The target is the universal stress protein UspA from Eubacteriales.

Target sequence: MAENKKKILIPLDGTERSLHSIDYVKELFRKEDVTITLLNVLEIVIINDMMLSDTVVTNTQQESKATLEKAKARLQGYDVKTTSTFGYAADEILRKAREEKFDIIVMTKSSKKGLARLIGSVTRKVLQEITHSLLVVVPE

Starting binder: MKKEKRELIREVLEKLLRAKDRKEEKAAGNPADIEEVRAAFEELFAAAEELGADNVRAFFDPDRGRLPFEFTDDNGVLFTFSVN

Backbone model:
């Protein structure tokens, strides 16, 4: 019998704190009630005319694969898909949610300064522009 | 997380998703008006209060005809949605 499964998007940035979103989803949803997509966005940084080399791209994709596999291992028994894409994190999250019509996005809010500020900026932009999904932001 | 808190969160999520679905159904026929927005807020404020929220925000975006609604529960979890 087909069930009304909630489609959940979980963006991951490779940090341990982003895995808190997975723990929260596991607390709330039984595996038969949801499908989960794990998304890692690979941000491209251009510095002083430098272009990314093929080697840097390959290493970055391997890091993304490792991040996604670590996260997927925490969701044994769930219906899980993994994907990565290049781009700006907020834009790619919003695009994926719109195109695949996710019901819920679960993200981790970062309150730490420095490098973690980009994660907070991503959450803010997603919050401001999300249109068709419920956004849940878990504290780190 | 306590079982009672988990069940309450599930109930709140269902209320939020239902409000999202209800708004999408109306957008297919007519733009939302202010009274329908107010009624939706009252339902969502009640849901937020059940979670112990102390930072409920609601605003209307006239440029997009959208209704962002957000609150933070007593565990620091932010819930938000936007309807068209």
């Amino acid at each position: 019998m087909a069930e009304n499964k909630k489609k959940i998007l979980i963006p991951l940035d490779g940090t341990e704190r982003s895995l808190h979103s997975i723990d929260y989803v596991k607390e709330l949803f039984r595996k038969e009630d949801v499908t989960i997509t794990l998304l890692n966005v690979l941000e491209i940084v251009i510095i002083n005319d430098m272009m990314l080399s093929d080697t840097v791209v390959t290493n970055t994709q391997q890091e993304s694969k490792a991040t996604l596999e670590k996260a997927k291992a925490r969701l044994q028994g769930y219906d899980v898909k993994t994907t990565s894409t290049f781009g700006y994190a907020a834009d790619e999250i919003l695009r994926k949610a719109r195109e695949e019509k996710f019901d819920i996005i679960v993200m981790t809010k970062s309150s730490k300064k420095g490098l973690a500020r980009l994660i907070g900026s991503v959450t803010r932009k997603v919050l401001q522009e999300i249109t068709h999904s419920l956004l849940v932001v878990v504290p780190e | 997380m306590k079982k009672e808190k988990r069940e309450l969160i599930r109930e709140v999520l269902e209320k939020l998703l239902r409000a999202k679905d209800r708004k999408e159904e109306k957008a297919a026929g007519n733009p939302a008006d202010i009274e329908e927005v107010r009624a939706a807020f009252e339902e969502l404020f009640a849901a937020a209060e059940e979670l112990g929220a102390d930072n409920v925000r609601a605003f209307f975006d006239p440029d997009r005809g959208r209704l962002p609604f957000e609150f933070t529960d007593d565990n620091g979890v932010l819930f938000t949605f936007s309807v068209n």

Every structure and every change in binding here comes from prediction, and none from measurement.

We begin with L78P, in the third strand of the binder. The starting design, our baseline, has no reliable position on the target, so L78 has no known partners. Put simply, L78P is predicted to make this binder stick less tightly. It remains unplaced; proline, lacking a backbone NH, probably suits a strand poorly.

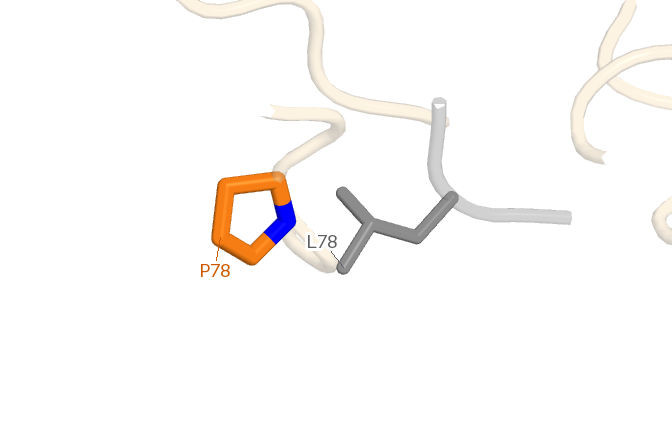
L78P, with the old binder laid onto the new pose and no target residue near enough to draw; close-ups show old side chains in gray, new ones in orange and target residues in blue. Each close-up shows one of several predicted models, with close polar atoms joined by dashes; a bond that most other predictions lack is treated as absent in the text.

Next come L13Q and L17I in the first helix, with E70D in the second strand, again without known partners. When they are introduced, the predicted complex is weaker. No trustworthy pose emerges, so contacts cannot tell us why.

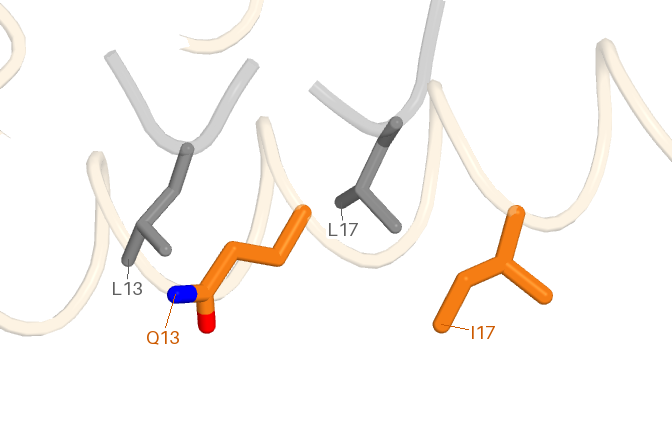
L13Q and L17I, with the old binder laid onto the new pose and no target residue in range.

R6H changes another unplaced residue of the first helix. Once it is introduced, the binder is expected to be weaker. Its placement stays uncertain, and the loss unexplained.

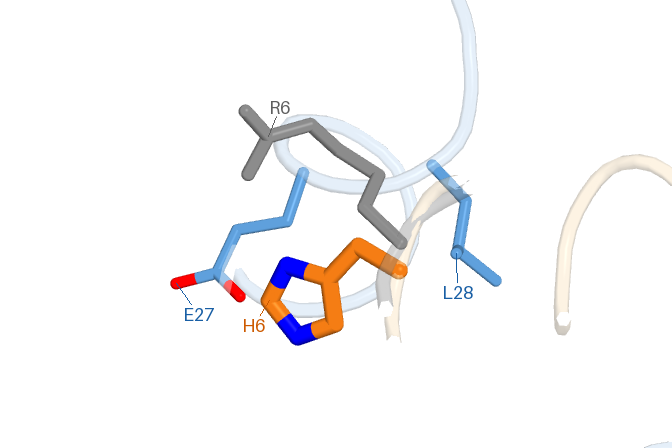
R6H with target E27 and L28.

Now take N75E in a loop and T80H in the third strand, neither with established contacts. Put simply, the pair makes the modelled binder stick more tightly, and we have a new baseline. A pose appears: E75 grazes target P139, while H80 rests on target L127 and hydrogen-bonds to its backbone. The backbone of H80 also pairs with target L135, suggesting strand-to-strand docking, though neither edit can claim the credit alone.

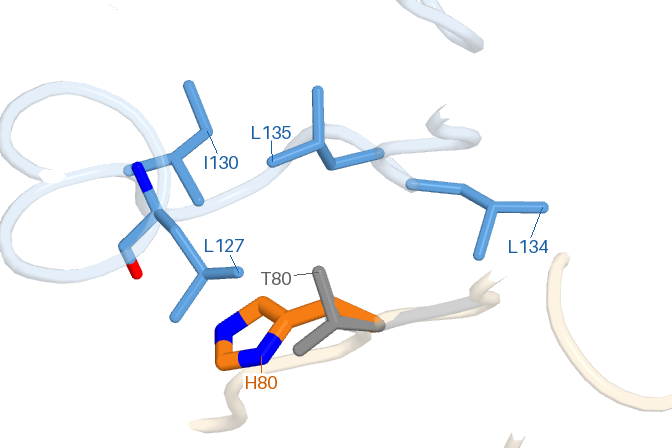
T80H with target L127, I130, L134 and L135.

The next design combines R10Q, E14N and G76A. In the first helix, R10 hydrogen-bonds to the backbone of target L28 and E14 brushes target K6; G76, in the third strand, skims target V137 and P139. When these edits are introduced, the computed complex is far weaker. The pose becomes unreliable, and we cannot apportion the blame.

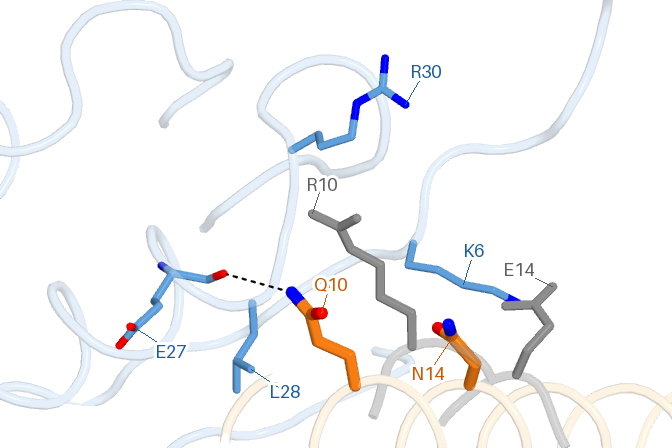
R10Q and E14N with target K6, E27, L28 and R30.

V83A trims a third-strand residue with no lasting target contact. Once it is introduced, predicted binding is about the same, so the baseline stays. A83 just reaches target H132, and binder R66 leaves target T131. This position seems peripheral.

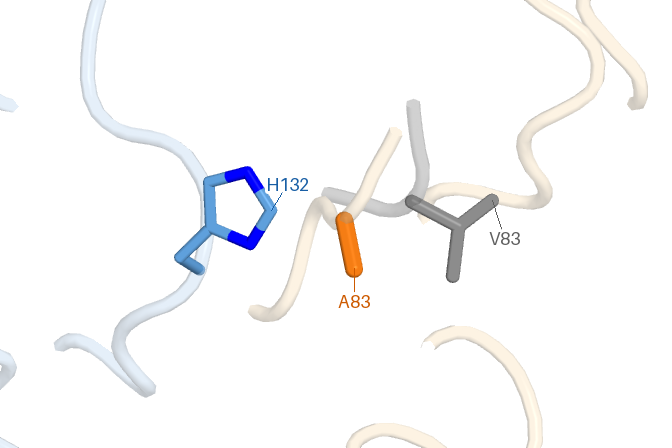
V83A with target H132.

Back in the first helix, consider L13I, K20L and K23A. L13 lies against target F29 and L134, K20 salt-bridges to target D103 and leans on H132, and K23 has no steady partner. Put simply, these edits make the binder stick more tightly in the prediction, and all join the baseline. I13 keeps L134, L20 meets H132 and S133, A23 stays free, and binder E24 settles against H132. Nonpolar packing may outweigh the lost salt bridge, but the edits are not separated.

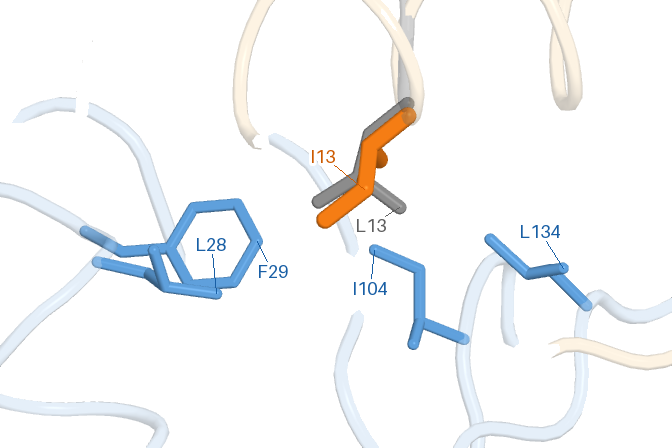
L13I with target L28, F29, I104 and L134.

L16M alters a residue in the same helix that rests on target L134. When it is introduced, the predicted complex is tighter, and this becomes the baseline. M16 keeps that partner, while binder R6 stops packing against target E27. The contacts offer no clear reason; perhaps flexible methionine fits the leucine better.

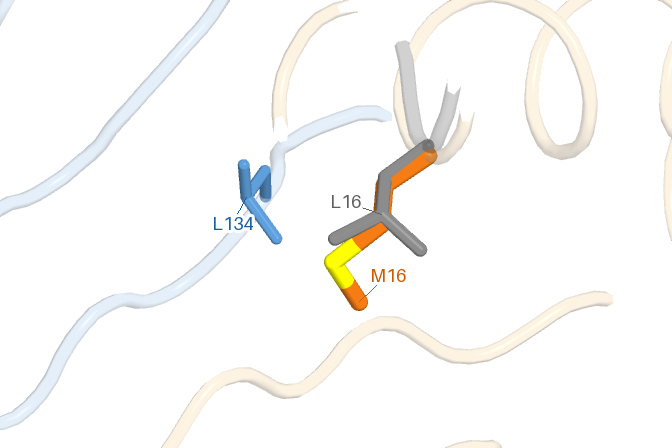
L16M with target L134.

Now R6K. The arginine hydrogen-bonds to the backbone of target E27 and lies against L28. Once lysine is introduced, the binder is predicted to be neither tighter nor weaker, and we keep arginine. The lysine packs against both residues without the hydrogen bond, so another long, positive side chain apparently suffices.

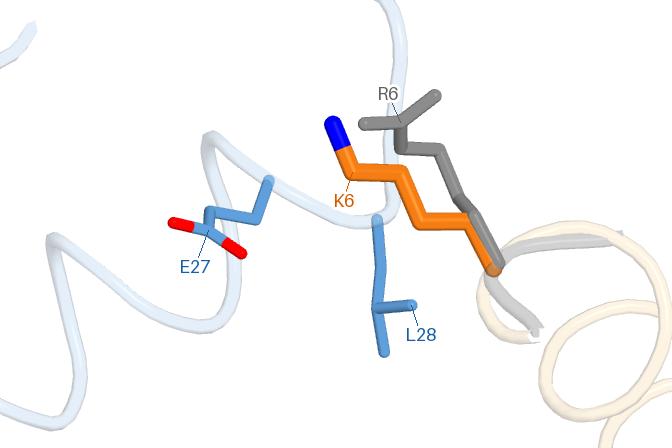
R6K with target E27 and L28.

Let's pair R6K with S82A, at a third-strand serine that grazes target I130, T131 and H132. Put simply, the modelled binder sticks much as before, and the baseline holds. The lysine now salt-bridges to target E27, and A82 keeps the same light contacts. The serine hydroxyl looks dispensable.

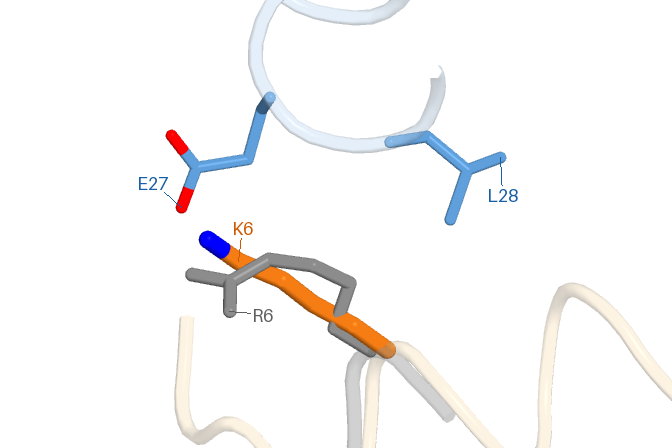
R6K, in the design with S82A, beside target E27 and L28.

Then come R10L and E75D. R10 packs against target L28 and bonds to its backbone, while E75 brushes target P139. When both are introduced, the computed complex is essentially no different, and neither is kept. L10 lies against target L28 and F29, and D75 still brushes P139. Binder M1 loses its backbone bond to target E27, but binder R6 picks up the L28 backbone. That and the greasy contact may compensate.

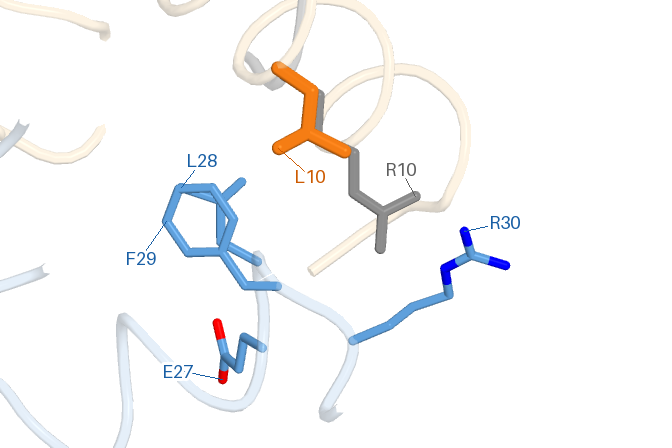
R10L with target E27, L28, F29 and R30.

What about R10Q alone, at that same contact with target L28? Once it is introduced, the binder is expected to be weaker. Glutamine preserves the packing and the hydrogen bond, yet binder M1 and R6 lose their bonds to target E27. A polar amide may support this region less well than long arginine or greasy leucine.

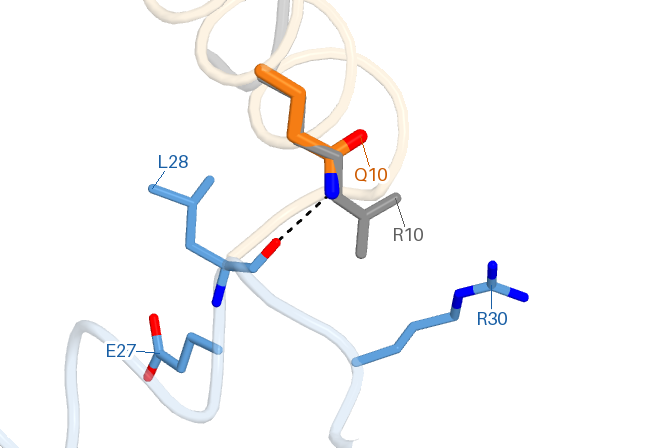
R10Q with target E27, L28 and R30.

Now R66Y, E70K and F79Y. Loop residue R66 rests on target E129, E70 skims target L127, and F79, in the third strand, covers target V136. Put simply, these edits are predicted to make the binder stick less tightly. Y79 keeps V136 and adds a hydrogen bond to target Y24, but Y66 and K70 have no steady partners, and binder I13 leaves target L134. Those losses may outweigh the new bond.

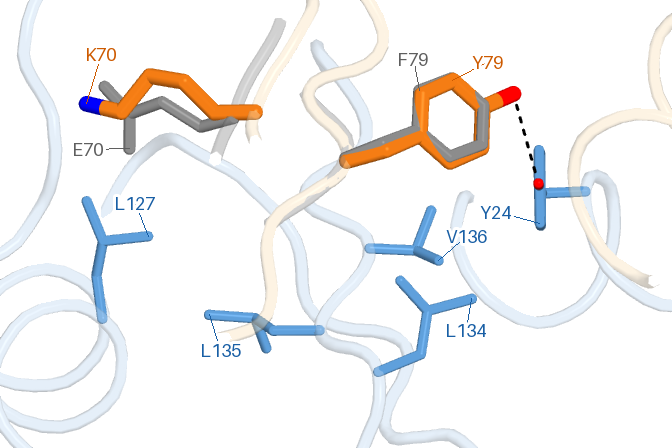
F79Y and E70K with target Y24, L127, L134, L135 and V136.

Here R10Q comes with V77L and F79E. R10 holds target L28, and along the third strand V77 touches target Y24 and P139 while F79 covers V136. When these edits are introduced, the predicted complex is far weaker. No dependable pose survives. R10Q alone costs less, so the strand edits probably add damage, perhaps by pressing a charge against valine.

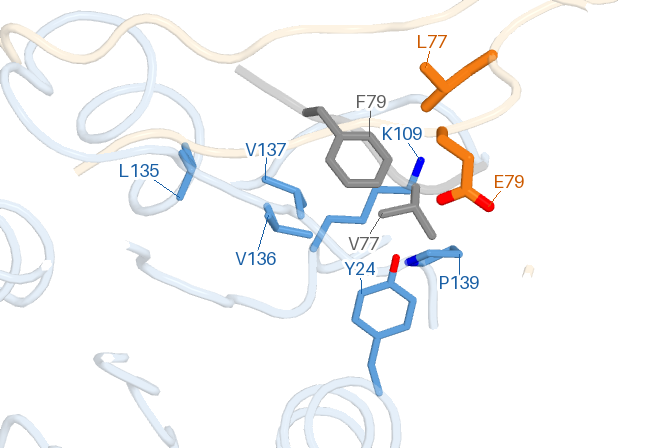
V77L and F79E, laid onto the baseline's pose, with target Y24, K109, L135, V136, V137 and P139.

Next, R6W and F79E replace the residues touching target E27 and L28, and target V136, respectively. Once they are introduced, the modelled binder is far weaker. It again loses its defined position. Glutamate at 79 is the common suspect, though bulky tryptophan could contribute.

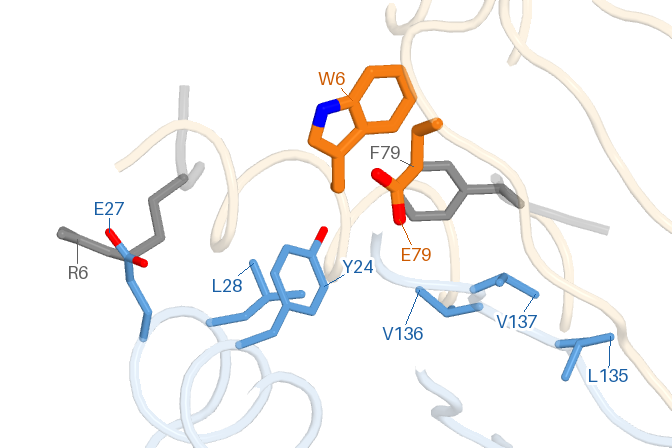
F79E and R6W, laid onto the baseline's pose, with target Y24, E27, L28, L135, V136 and V137.

Consider F45K in the second helix, D63E in a loop, and S82A. Only S82 touches the target consistently, and lightly, at I130 through H132. Put simply, the binder is predicted to stick about as before, so the baseline stands. The contacts are unchanged, which likely explains the indifference.

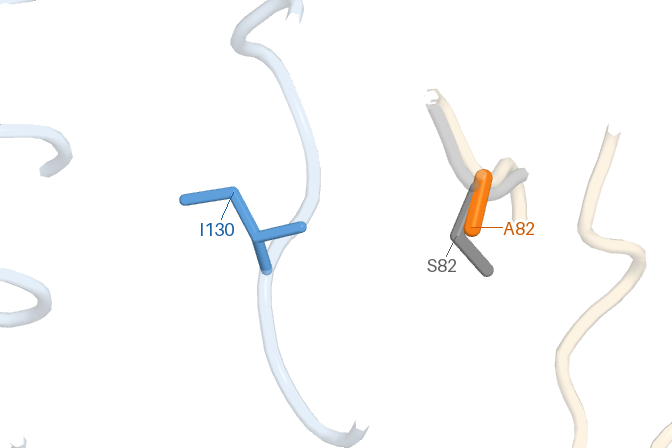
S82A with target I130.

Take R10N, E24V and R64K. R10 holds target L28; E24, in the first helix, packs against target H132 and hydrogen-bonds to its side chain and backbone; loop residue R64 grazes target Q128. When these edits are introduced, the computed complex is far weaker. N10 keeps its bond but loses its packing, V24 keeps only packing, and K64 disengages. Binder R6 also releases the backbone of target E27. Loosening both ends of the helix plausibly adds up.

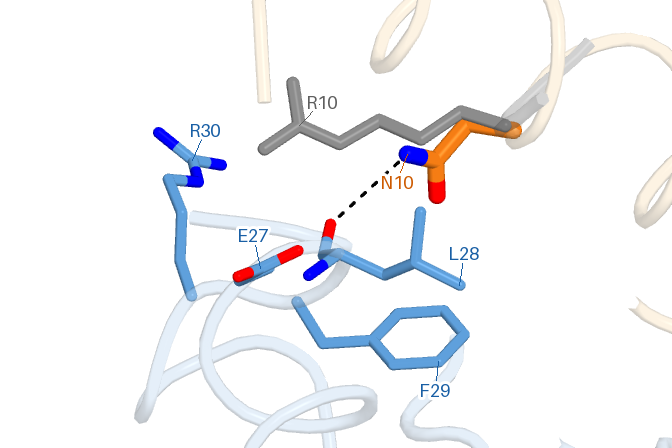
R10N with target E27, L28, F29 and R30.

Now E24Q, R64Q and S82P, where the old residues grip target H132, graze Q128 and skim I130 through H132, respectively. Once they are introduced, the binder is predicted to be far weaker. Q24 still bonds to the H132 side chain but loses its backbone, Q64 disengages, and P82 presses against target I130, T131 and S133. The lost bond or a proline-distorted strand could be responsible.

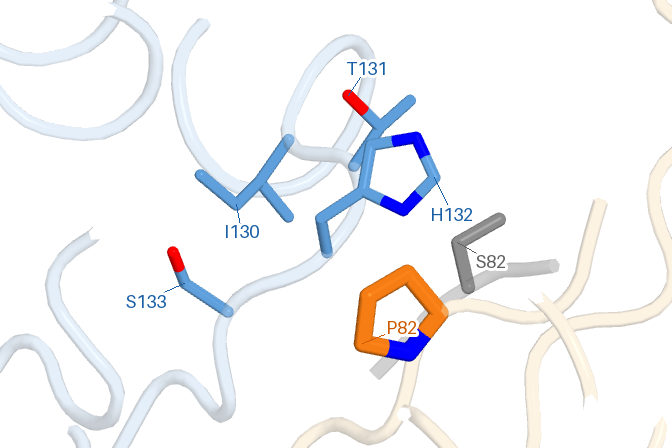
S82P with target I130, T131, H132 and S133.

The best design overall is therefore the baseline reached with L16M, which also carries L13I, K20L, K23A, N75E and T80H. It has a confident modelled interface and is predicted to bind far better than the start.

Its sequence: MKKEKRELIREVIEKMLRALDRAEEKAAGNPADIEEVRAAFEELFAAAEELGADNVRAFFDPDRGRLPFEFTDDEGVLFHFSVN

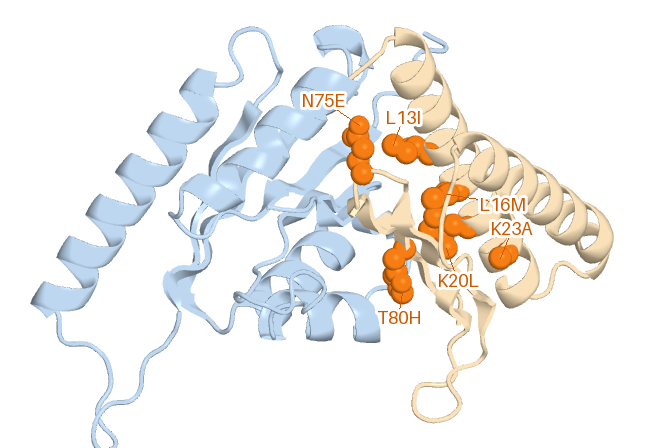
The whole final complex, with the target pale blue, the binder pale orange and side chains that differ from the start as orange spheres.

So what does this target want? The predictions favor a binder strand paired with its own, with L78 and H80 bonding backbone to backbone with target V137 and L135. Nonpolar V77 covers target Y24 and P139, aromatic F79 covers V136, and H80 also engages L127.

They also favor a helix with a greasy face: binder I9, I13, M16, L17 and L20 over target L28, F29, I104, L134 and H132. At one end, binder position 6 suits arginine or lysine beside target E27, and position 10 suits arginine or possibly leucine. At the other, glutamate at 24 hydrogen-bonds to target H132. Binder positions 45, 63 and 83 appear tolerant, and 82 accepts alanine.

The predictions argue against glutamine at 10 and proline at 78. With less certainty, because these edits came in groups, they also discourage asparagine at 10, a negative charge at 79, proline at 82 and replacing E24.